The target is a virion structural protein: MTIPQTALDQWLVDKGIRSAYEVNSGDCENFAMDHQEYIPGSEIIGTDNMLGWDTDYPGHIWLFDGSKHYDSEALEGVVDYLDLPIFKRYINRSSTNDAGNVSL

The starting binder is a nanobody (VHH), numbered sequentially along its chain: QVQLQESGGGLVQAGSSLRLACAATGSVSSILIVGWYRQAPGKQRGMVAIIAKDGSTYYADSVKGRFTISRDNAKNTVYLQMNSLKPEDTATYYCHALGVSRGSSRSQLYVYWGQGTQVTVSS

In silico complex, binder last:
Amino acid sequence: MTIPQTALDQWLVDKGIRSAYEVNSGDCENFAMDHQEYIPGSEIIGTDNMLGWDTDYPGHIWLFDGSKHYDSEALEGVVDYLDLPIFKRYINRSSTNDAGNVSL
Amino acid sequence: QVQLQESGGGLVQAGSSLRLACAATGSVSSILIVGWYRQAPGKQRGMVAIIAKDGSTYYADSVKGRFTISRDNAKNTVYLQMNSLKPEDTATYYCHALGVSRGSSRSQLYVYWGQGTQVTVSS
């Protein structure tokens, strides 16, 4: 199962959002609700605190079908939710010192 | 309240086997034990093995062919059979689970980690 790229492209236009990346700056729940139909039987899933490490992790909301995790940046899904790009960027930023330019 | 009970860690020689177990107890309306992650000193916590709700399994490349994840639904327990252990497998192993609490307007996801069990593989 996948979320179609064409559905995301039209949704971005309809919402005035510039990219799949920007969806995850405040529209992740709306994205999940509006695309749940493409992943039948999926649940809307999210957390206030990722990994239980501290309270600074961004809250995120996405779709889970029992096997894979889907958001605007992972339309074909990932098996490990920690591979969702929003979480990979956060974790990778924490693993570098302040000398590098690391995008989140 | 959900608790993850991990067992089976220890100190073993290279080439040995260990079997880890993770059981979930508590009162959340649904719990999915995801699998096992590990963290060695100075490294990030990384995926070792995942078992999906439908029984599909996924492994880190470094353990594929040596480790086997399985689920016993009757016991609500997930196992990690670790064969042909190497010193590079030395780490704290964490059980990971996801729970859903039905809220008023939307469901809240809870992320659960075990306390960790040490696996040390000597050469």

All structures and binding outcomes described here come from computation, not from measurement.

## Variant 1: CDR2 and CDR3

The binder receives Ala52→Leu in CDR2 and Val100→Asn in CDR3. Ala52 rests against target Ser67, while Val100 only grazes target Glu43.

The pair is predicted to diminish binding, so the starting design remains the current lead. No reliable bound structure emerges. Leucine may crowd the target loop, or asparagine may suit its surroundings less well than valine, but the effects cannot be separated.

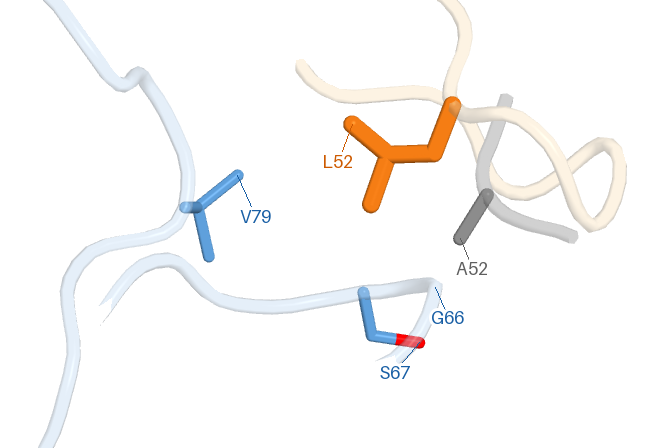
Ala52→Leu beside target Gly66, Ser67 and Val79, with the old side chain in gray, the new one in orange and target residues in blue. These views use one predicted model apiece and draw its polar contacts as dashes; the text goes by what most predictions agree on, which may be fewer bonds.

## Variant 2: Position 58

Tyr58→Ala removes a CDR2 aromatic ring that lies against target Val79.

This variant ranks worse and is dropped. Its placement on the target is uncertain, though a lone methyl group plausibly offers too little in place of tyrosine's ring and hydroxyl.

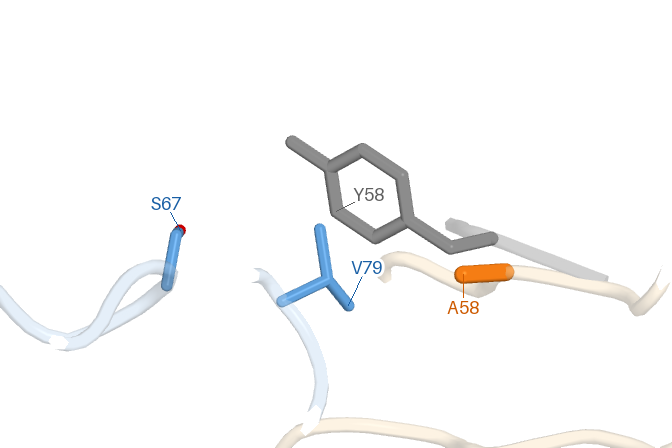
Tyr58→Ala near target Ser67 and Val79.

## Variant 3: CDR1 and CDR2

Leu32→Tyr in CDR1 accompanies Ala52→Thr in CDR2. Leu32 lightly brushes target Phe64 and Gly66, and Ala52 contacts target Ser67.

Together the replacements are predicted to be harmless but bring no gain, and neither is kept. Tyr32 settles against Phe64, and Thr52 maintains the Ser67 contact. Both larger side chains evidently fit, but closer packing need not improve a design.

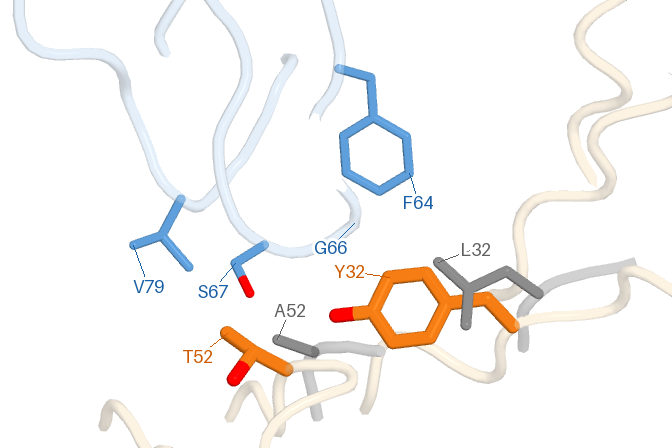
Leu32→Tyr and Ala52→Thr with target Phe64, Gly66, Ser67 and Val79.

## Variant 4: Position 50

Ile50→Pro alters a CDR2 residue that sits against Val79 and Asp80 in a target loop.

The variant ranks far worse, and Ile50 stays. The complex cannot be modelled with confidence. Proline lacks a backbone NH and restricts the shape of the chain, so it probably distorts this part of the binder as well as removing isoleucine's packing surface.

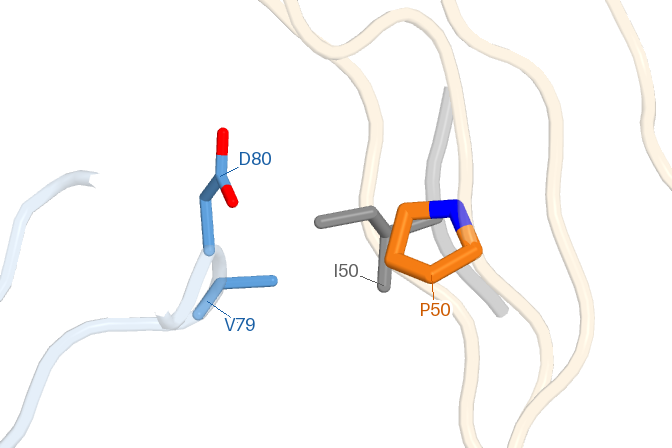
Ile50→Pro next to target Val79 and Asp80.

## Variant 5: Position 106

Arg106→Tyr exchanges a positive CDR3 side chain for an aromatic one. The arginine forms a salt bridge with target Glu29 and leans on target Ile61.

The replacement is predicted to boost binding, and this variant becomes the current lead. Tyr106 lies across target Ile44, Gly46 and Ile61. Elsewhere, binder Ser105 gains a hydrogen bond to Glu29, binder Tyr58 gains one to target Ser67, and binder Gln108 meets target Thr47. A ring probably covers this nonpolar strand surface better than arginine does, while Glu29 still finds a polar partner.

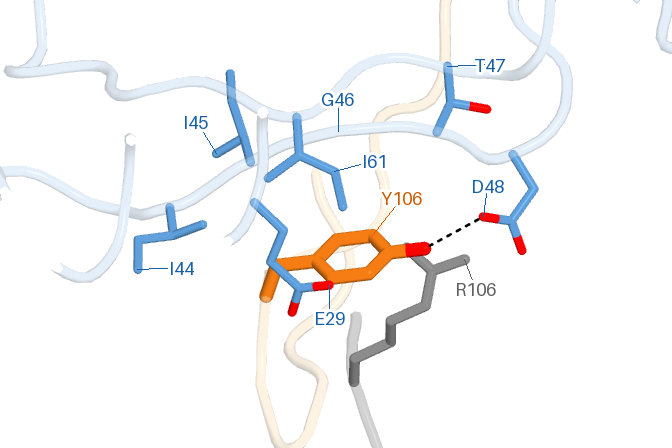
Arg106→Tyr, with the old binder overlaid on the new pose, near target Glu29, Ile44, Gly46 and Ile61.

## Variant 6: Position 112

Tyr112→Leu changes a CDR3 residue that has no lasting contact with the target.

It is predicted to be harmful and is discarded. There is no dependable bound structure, so contacts do not explain the loss. The tyrosine may help hold CDR3 in shape from within the binder.

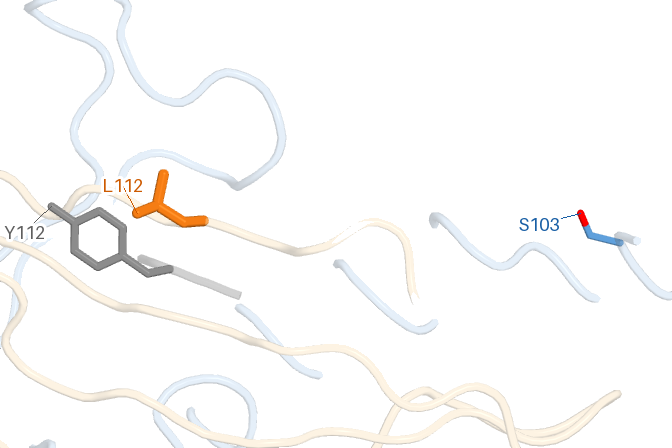
Tyr112→Leu with target Ser103.

## Variant 7: Position 33

Ile33→Thr puts a smaller, more polar side chain into CDR1, where the isoleucine does not consistently touch the target.

This variant ranks better and takes over as the current lead, carrying Tyr106 with it. Thr33 now contacts target Phe64. Threonine keeps isoleucine's branched shape with less bulk, which may let CDR1 settle against the ring.

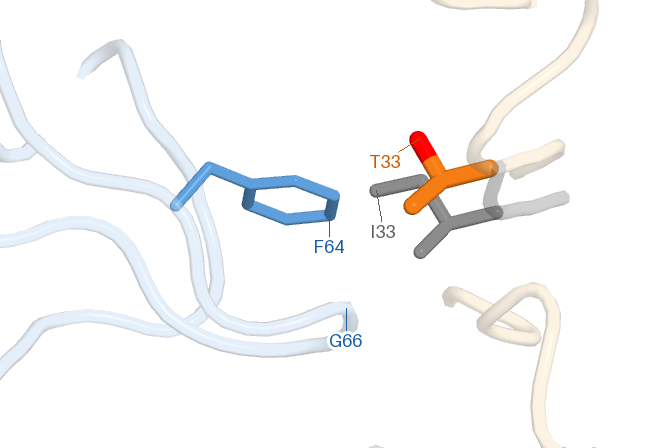
Ile33→Thr beside target Phe64 and Gly66.

## Variant 8: Position 102

Arg102→Ser removes a positive charge from CDR3. Although Arg102 pairs with target Glu43 in the starting design, it has no regular partner in the current lead.

Predicted binding is essentially unchanged, and arginine is retained. Serine makes no lasting contact either, suggesting that this side chain now contributes little to the interface.

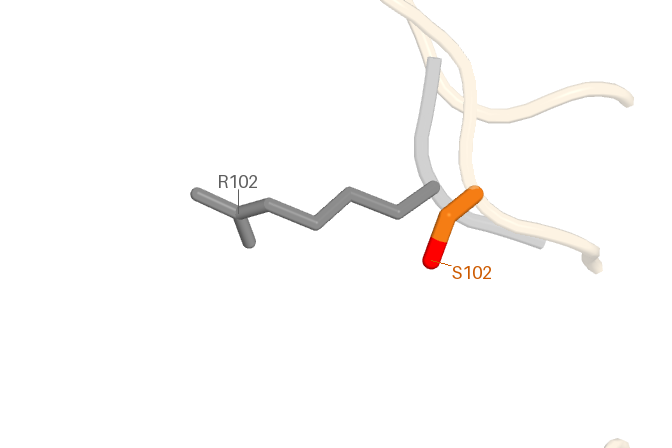
Arg102→Ser, with no target residue near enough to be drawn.

## Variant 9: An acid at position 107

Ser107→Asp adds a negative charge to CDR3. Ser107 uses its backbone to hydrogen-bond with the backbone of Ile44 and Gly46 in a target strand.

The variant ranks about level with the current lead and is not adopted. Asp107 preserves the backbone bonds while sitting close to the like charge of target Glu43. The pairing does not directly involve the side chain, which may be why the expected repulsion is tolerated.

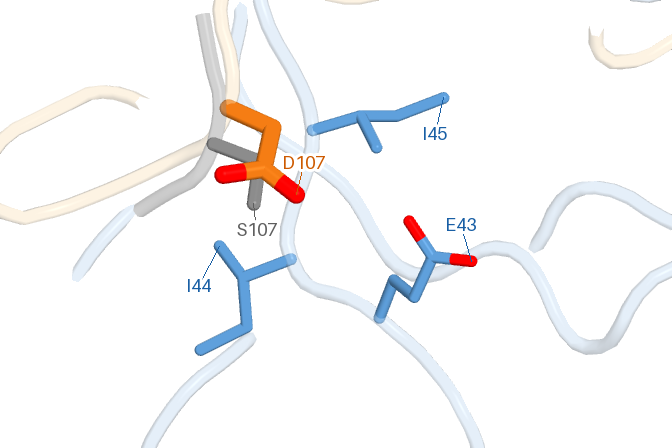
Ser107→Asp alongside target Glu43, Ile44 and Ile45.

## Variant 10: A base at position 107

Ser107→Lys places the opposite charge on the same residue, whose backbone pairs with target Ile44 and Gly46.

Lysine is predicted to diminish binding and is not kept. It retains the backbone pairing, lies against target Glu43 and forms a salt bridge with it. However, hydrogen bonds disappear between binder His96 and target Tyr81, and between binder Ser105 and target Glu29. Accommodating the long side chain may shift the binder enough to cost more than the salt bridge provides.

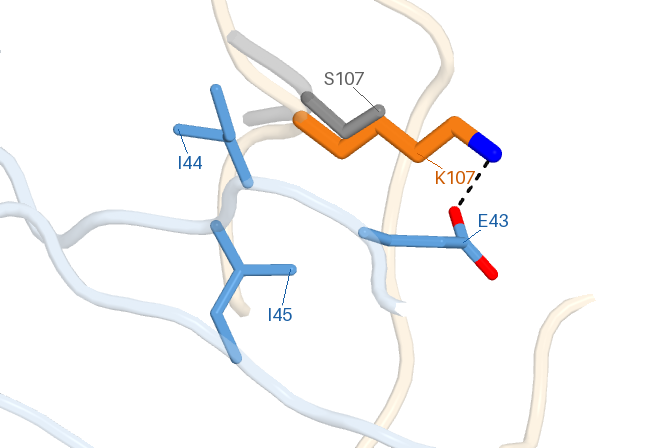
Ser107→Lys alongside target Glu43, Ile44 and Ile45.

## Variant 11: Position 52

Ala52→Asn introduces an amide where CDR2 touches target Ser67.

The replacement is predicted to be helpful and joins Thr33 and Tyr106 in the current lead. Asn52 reaches target Gly66 as well as Ser67. In the binder's framework, Gln39 gains a hydrogen bond to the backbone of target Gly100, while Ile50 in CDR2 loses touch with target Val79. A compact, neutral polar group probably suits this loop, although the benefit may partly come from the wider adjustment.

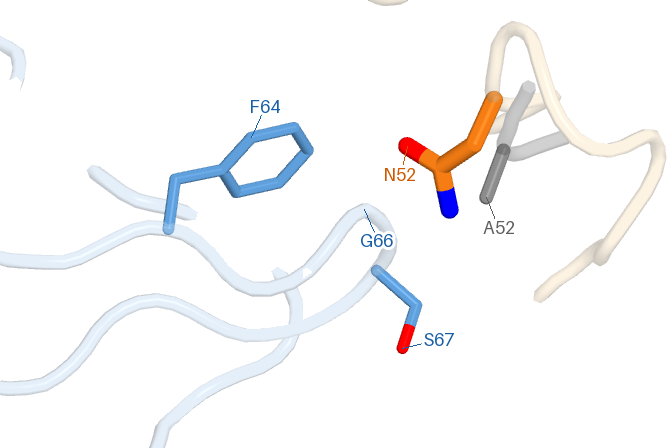
Ala52→Asn near target Phe64, Gly66 and Ser67.

## Variant 12: Positions 52 and 106

Asn52→Asp and Tyr106→Arg put charges into CDR2 and CDR3. In the current lead, Asn52 contacts target Gly66 and Ser67, and Tyr106 is modelled against target Glu29 and Ile44.

The combination is predicted to diminish binding sharply and is rejected. Asp52 hydrogen-bonds to Ser67, and Arg106 touches target Ile44 and Ile61 while forming a salt bridge with target Asp48. Binder Arg102 pairs with target Glu43 again, and binder Tyr110 meets target Leu51. Meanwhile, the binder's framework residues Tyr37, Gln39 and Met47 lose their respective contacts with target Leu82, Gly100 and Asp80. Those losses may outweigh the new salt bridges, though neither replacement can be blamed alone.

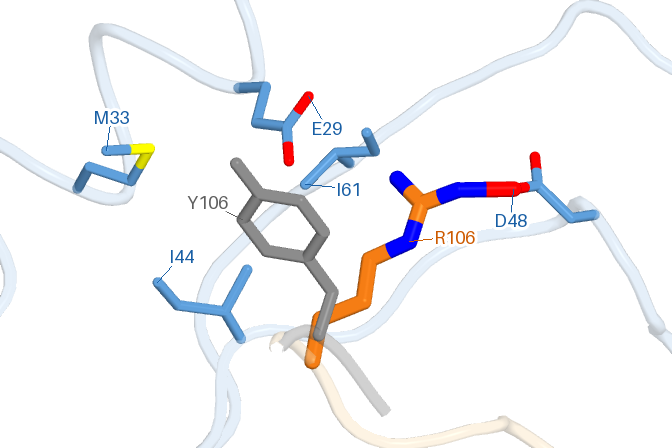
Tyr106→Arg among target Glu29, Met33, Ile44, Asp48 and Ile61.

## Variant 13: Positions 58 and 107

Tyr58→Ser in CDR2 is combined with Ser107→Asn in CDR3. Tyr58 rests on target Ser67 and Val79. Ser107, besides its backbone pairing, now touches target Glu43 and hydrogen-bonds to it.

The variant ranks better, and both replacements enter the current lead. Ser58 still contacts Val79, Asn107 keeps the Glu43 and backbone hydrogen bonds, and binder Thr33 regains a lapsed contact with target Phe64. Neither replacement can be credited separately. Given the earlier result with alanine at 58, serine's hydroxyl may matter, or Asn107 may compensate for the missing ring.

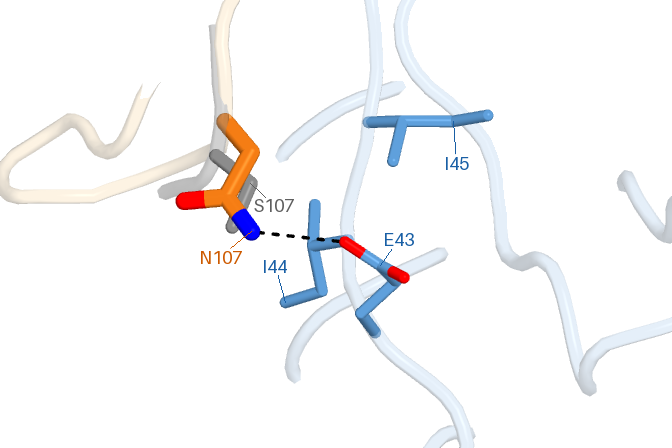
Ser107→Asn beside target Glu43, Ile44 and Ile45.

## Variant 14: Positions 30 and 107

Ser30→Asp in CDR1 comes with Asn107→Lys in CDR3. Ser30 has no stable target contact, whereas Asn107 hydrogen-bonds to target Glu43 and pairs with the strand backbone.

The pair is predicted to be harmful, so the current lead stands. Asp30 finds no partner. Lys107 keeps the backbone bonds and forms a salt bridge with Glu43, but binder Thr33 loses target Phe64. Lysine is the likelier cause, since it also ranks worse on its own, though Asp30 may contribute.

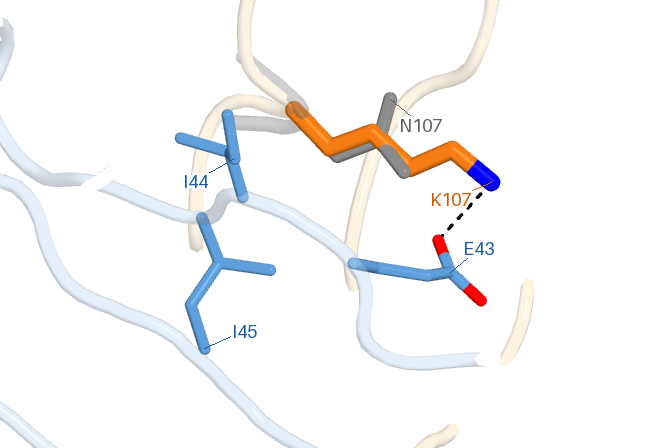
Asn107→Lys beside target Glu43, Ile44 and Ile45.

## Variant 15: Position 53

Lys53→Arg preserves a positive charge in CDR2. Lys53 contacts target Gly66 in the starting design but has no persistent partner in the current lead.

The exchange is predicted to be harmless, without benefit, and is not carried forward. Arginine also fails to engage the target, which probably explains the similar ranking.

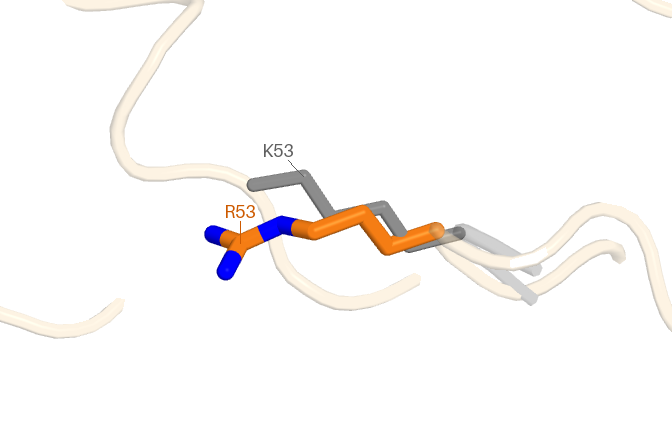
Lys53→Arg, with no target residue within drawing range.

## Variant 16: The hydroxyl at position 106

Tyr106→Phe removes the hydroxyl from the CDR3 ring that covers target Ile44, Gly46 and Ile61.

The variant ranks about the same, and tyrosine stays. Phenylalanine covers the same residues. This suggests that the ring supplies the advantage over arginine and that the hydroxyl adds little.

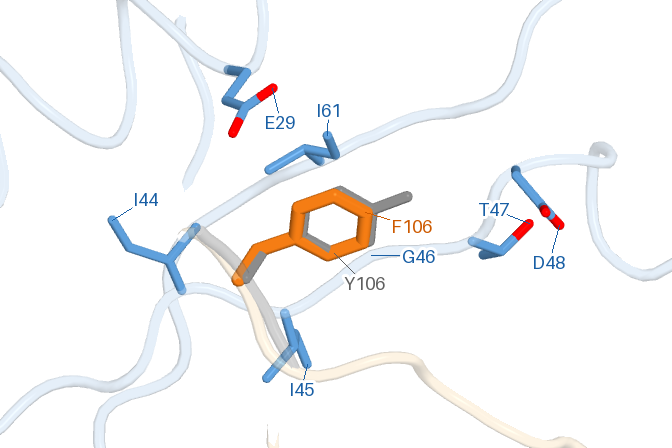
Tyr106→Phe with target Glu29, Ile44, Gly46, Ile61 and their neighbours.

## Variant 17: Positions 105 and 108

Ser105→Thr and Gln108→Leu make CDR3 more hydrophobic. Ser105 hydrogen-bonds to target Glu29. Gln108 lies against target Thr47 and hydrogen-bonds both to it and to the backbone of target Gly46.

This variant ranks worse and is set aside. Thr105 touches Glu29 without the hydrogen bond, binder Tyr106 also comes against Glu29, and Leu108 only skims Gly46. Lost hydrogen bonding is the likely cost, although each position's share is unknown.

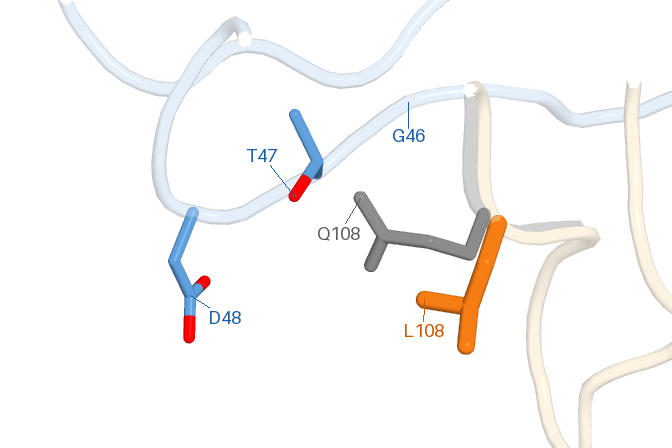
Gln108→Leu near target Gly46, Thr47 and Asp48.

## Variant 18: Position 32

Leu32→Ala shortens a CDR1 side chain that now rests against target Phe64.

Predicted binding hardly changes, and leucine is retained. Ala32 still reaches Phe64. Binder Thr33 loses its contact with that ring, while binder Val111 gains one with target Tyr81. These shifts may offset each other, and side-chain size at 32 appears to matter little.

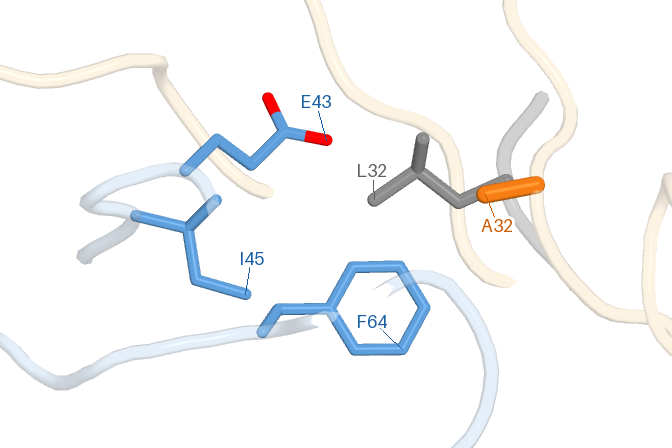
Leu32→Ala with target Glu43, Ile45 and Phe64.

## The resulting design

The best design is variant 13, which carries Ile33→Thr, Ala52→Asn, Tyr58→Ser, Arg106→Tyr and Ser107→Asn. It ranks far better than the starting nanobody, and its interface is predicted with confidence.

Its sequence is: QVQLQESGGGLVQAGSSLRLACAATGSVSSILTVGWYRQAPGKQRGMVAIINKDGSTSYADSVKGRFTISRDNAKNTVYLQMNSLKPEDTATYYCHALGVSRGSSYNQLYVYWGQGTQVTVSS

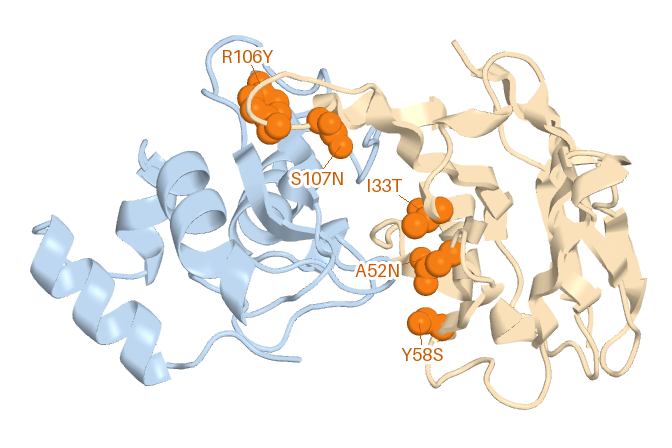
The whole final complex, with the target in pale blue, the binder in pale orange and the side chains that differ from the start as orange spheres.

## What this target wants from a binder

The predictions favor a CDR3 that pairs with the target strand at Ile44 and Gly46 through the backbone of binder residues 107 and 109, with Leu109 also resting on target Trp62. At 106 they favor an aromatic ring, tyrosine or phenylalanine, over target Ile44, Gly46 and Ile61. Around it they favor neutral hydrogen-bonding side chains: Ser105 for target Glu29, asparagine or serine at 107 for target Glu43, and Gln108 for target Gly46 and Thr47.

In the other binder loops, compact polar residues do well, with Thr33 near target Phe64 and Asn52 against target Gly66 and Ser67. Position 32 accepts varied sizes, and serine serves at 58 against target Val79, at least alongside Asn107. Binder Tyr37, Met47, Ile50, His96 and Leu98 cover target Asp80 to Leu82, while framework residues Gln39, Gln44 and Trp113 hydrogen-bond to the target's C-terminal region. Of this group only Ile50 is tested by replacement, so the case for keeping the others rests on their modelled contacts.

The predictions argue against proline at 50, alanine at 58, arginine at 106, lysine at 107 and leucine at 112, and against making 105 and 108 more hydrophobic together. Above all, they favor preserving packing and hydrogen bonds across the whole interface over adding salt bridges to the target's acidic residues.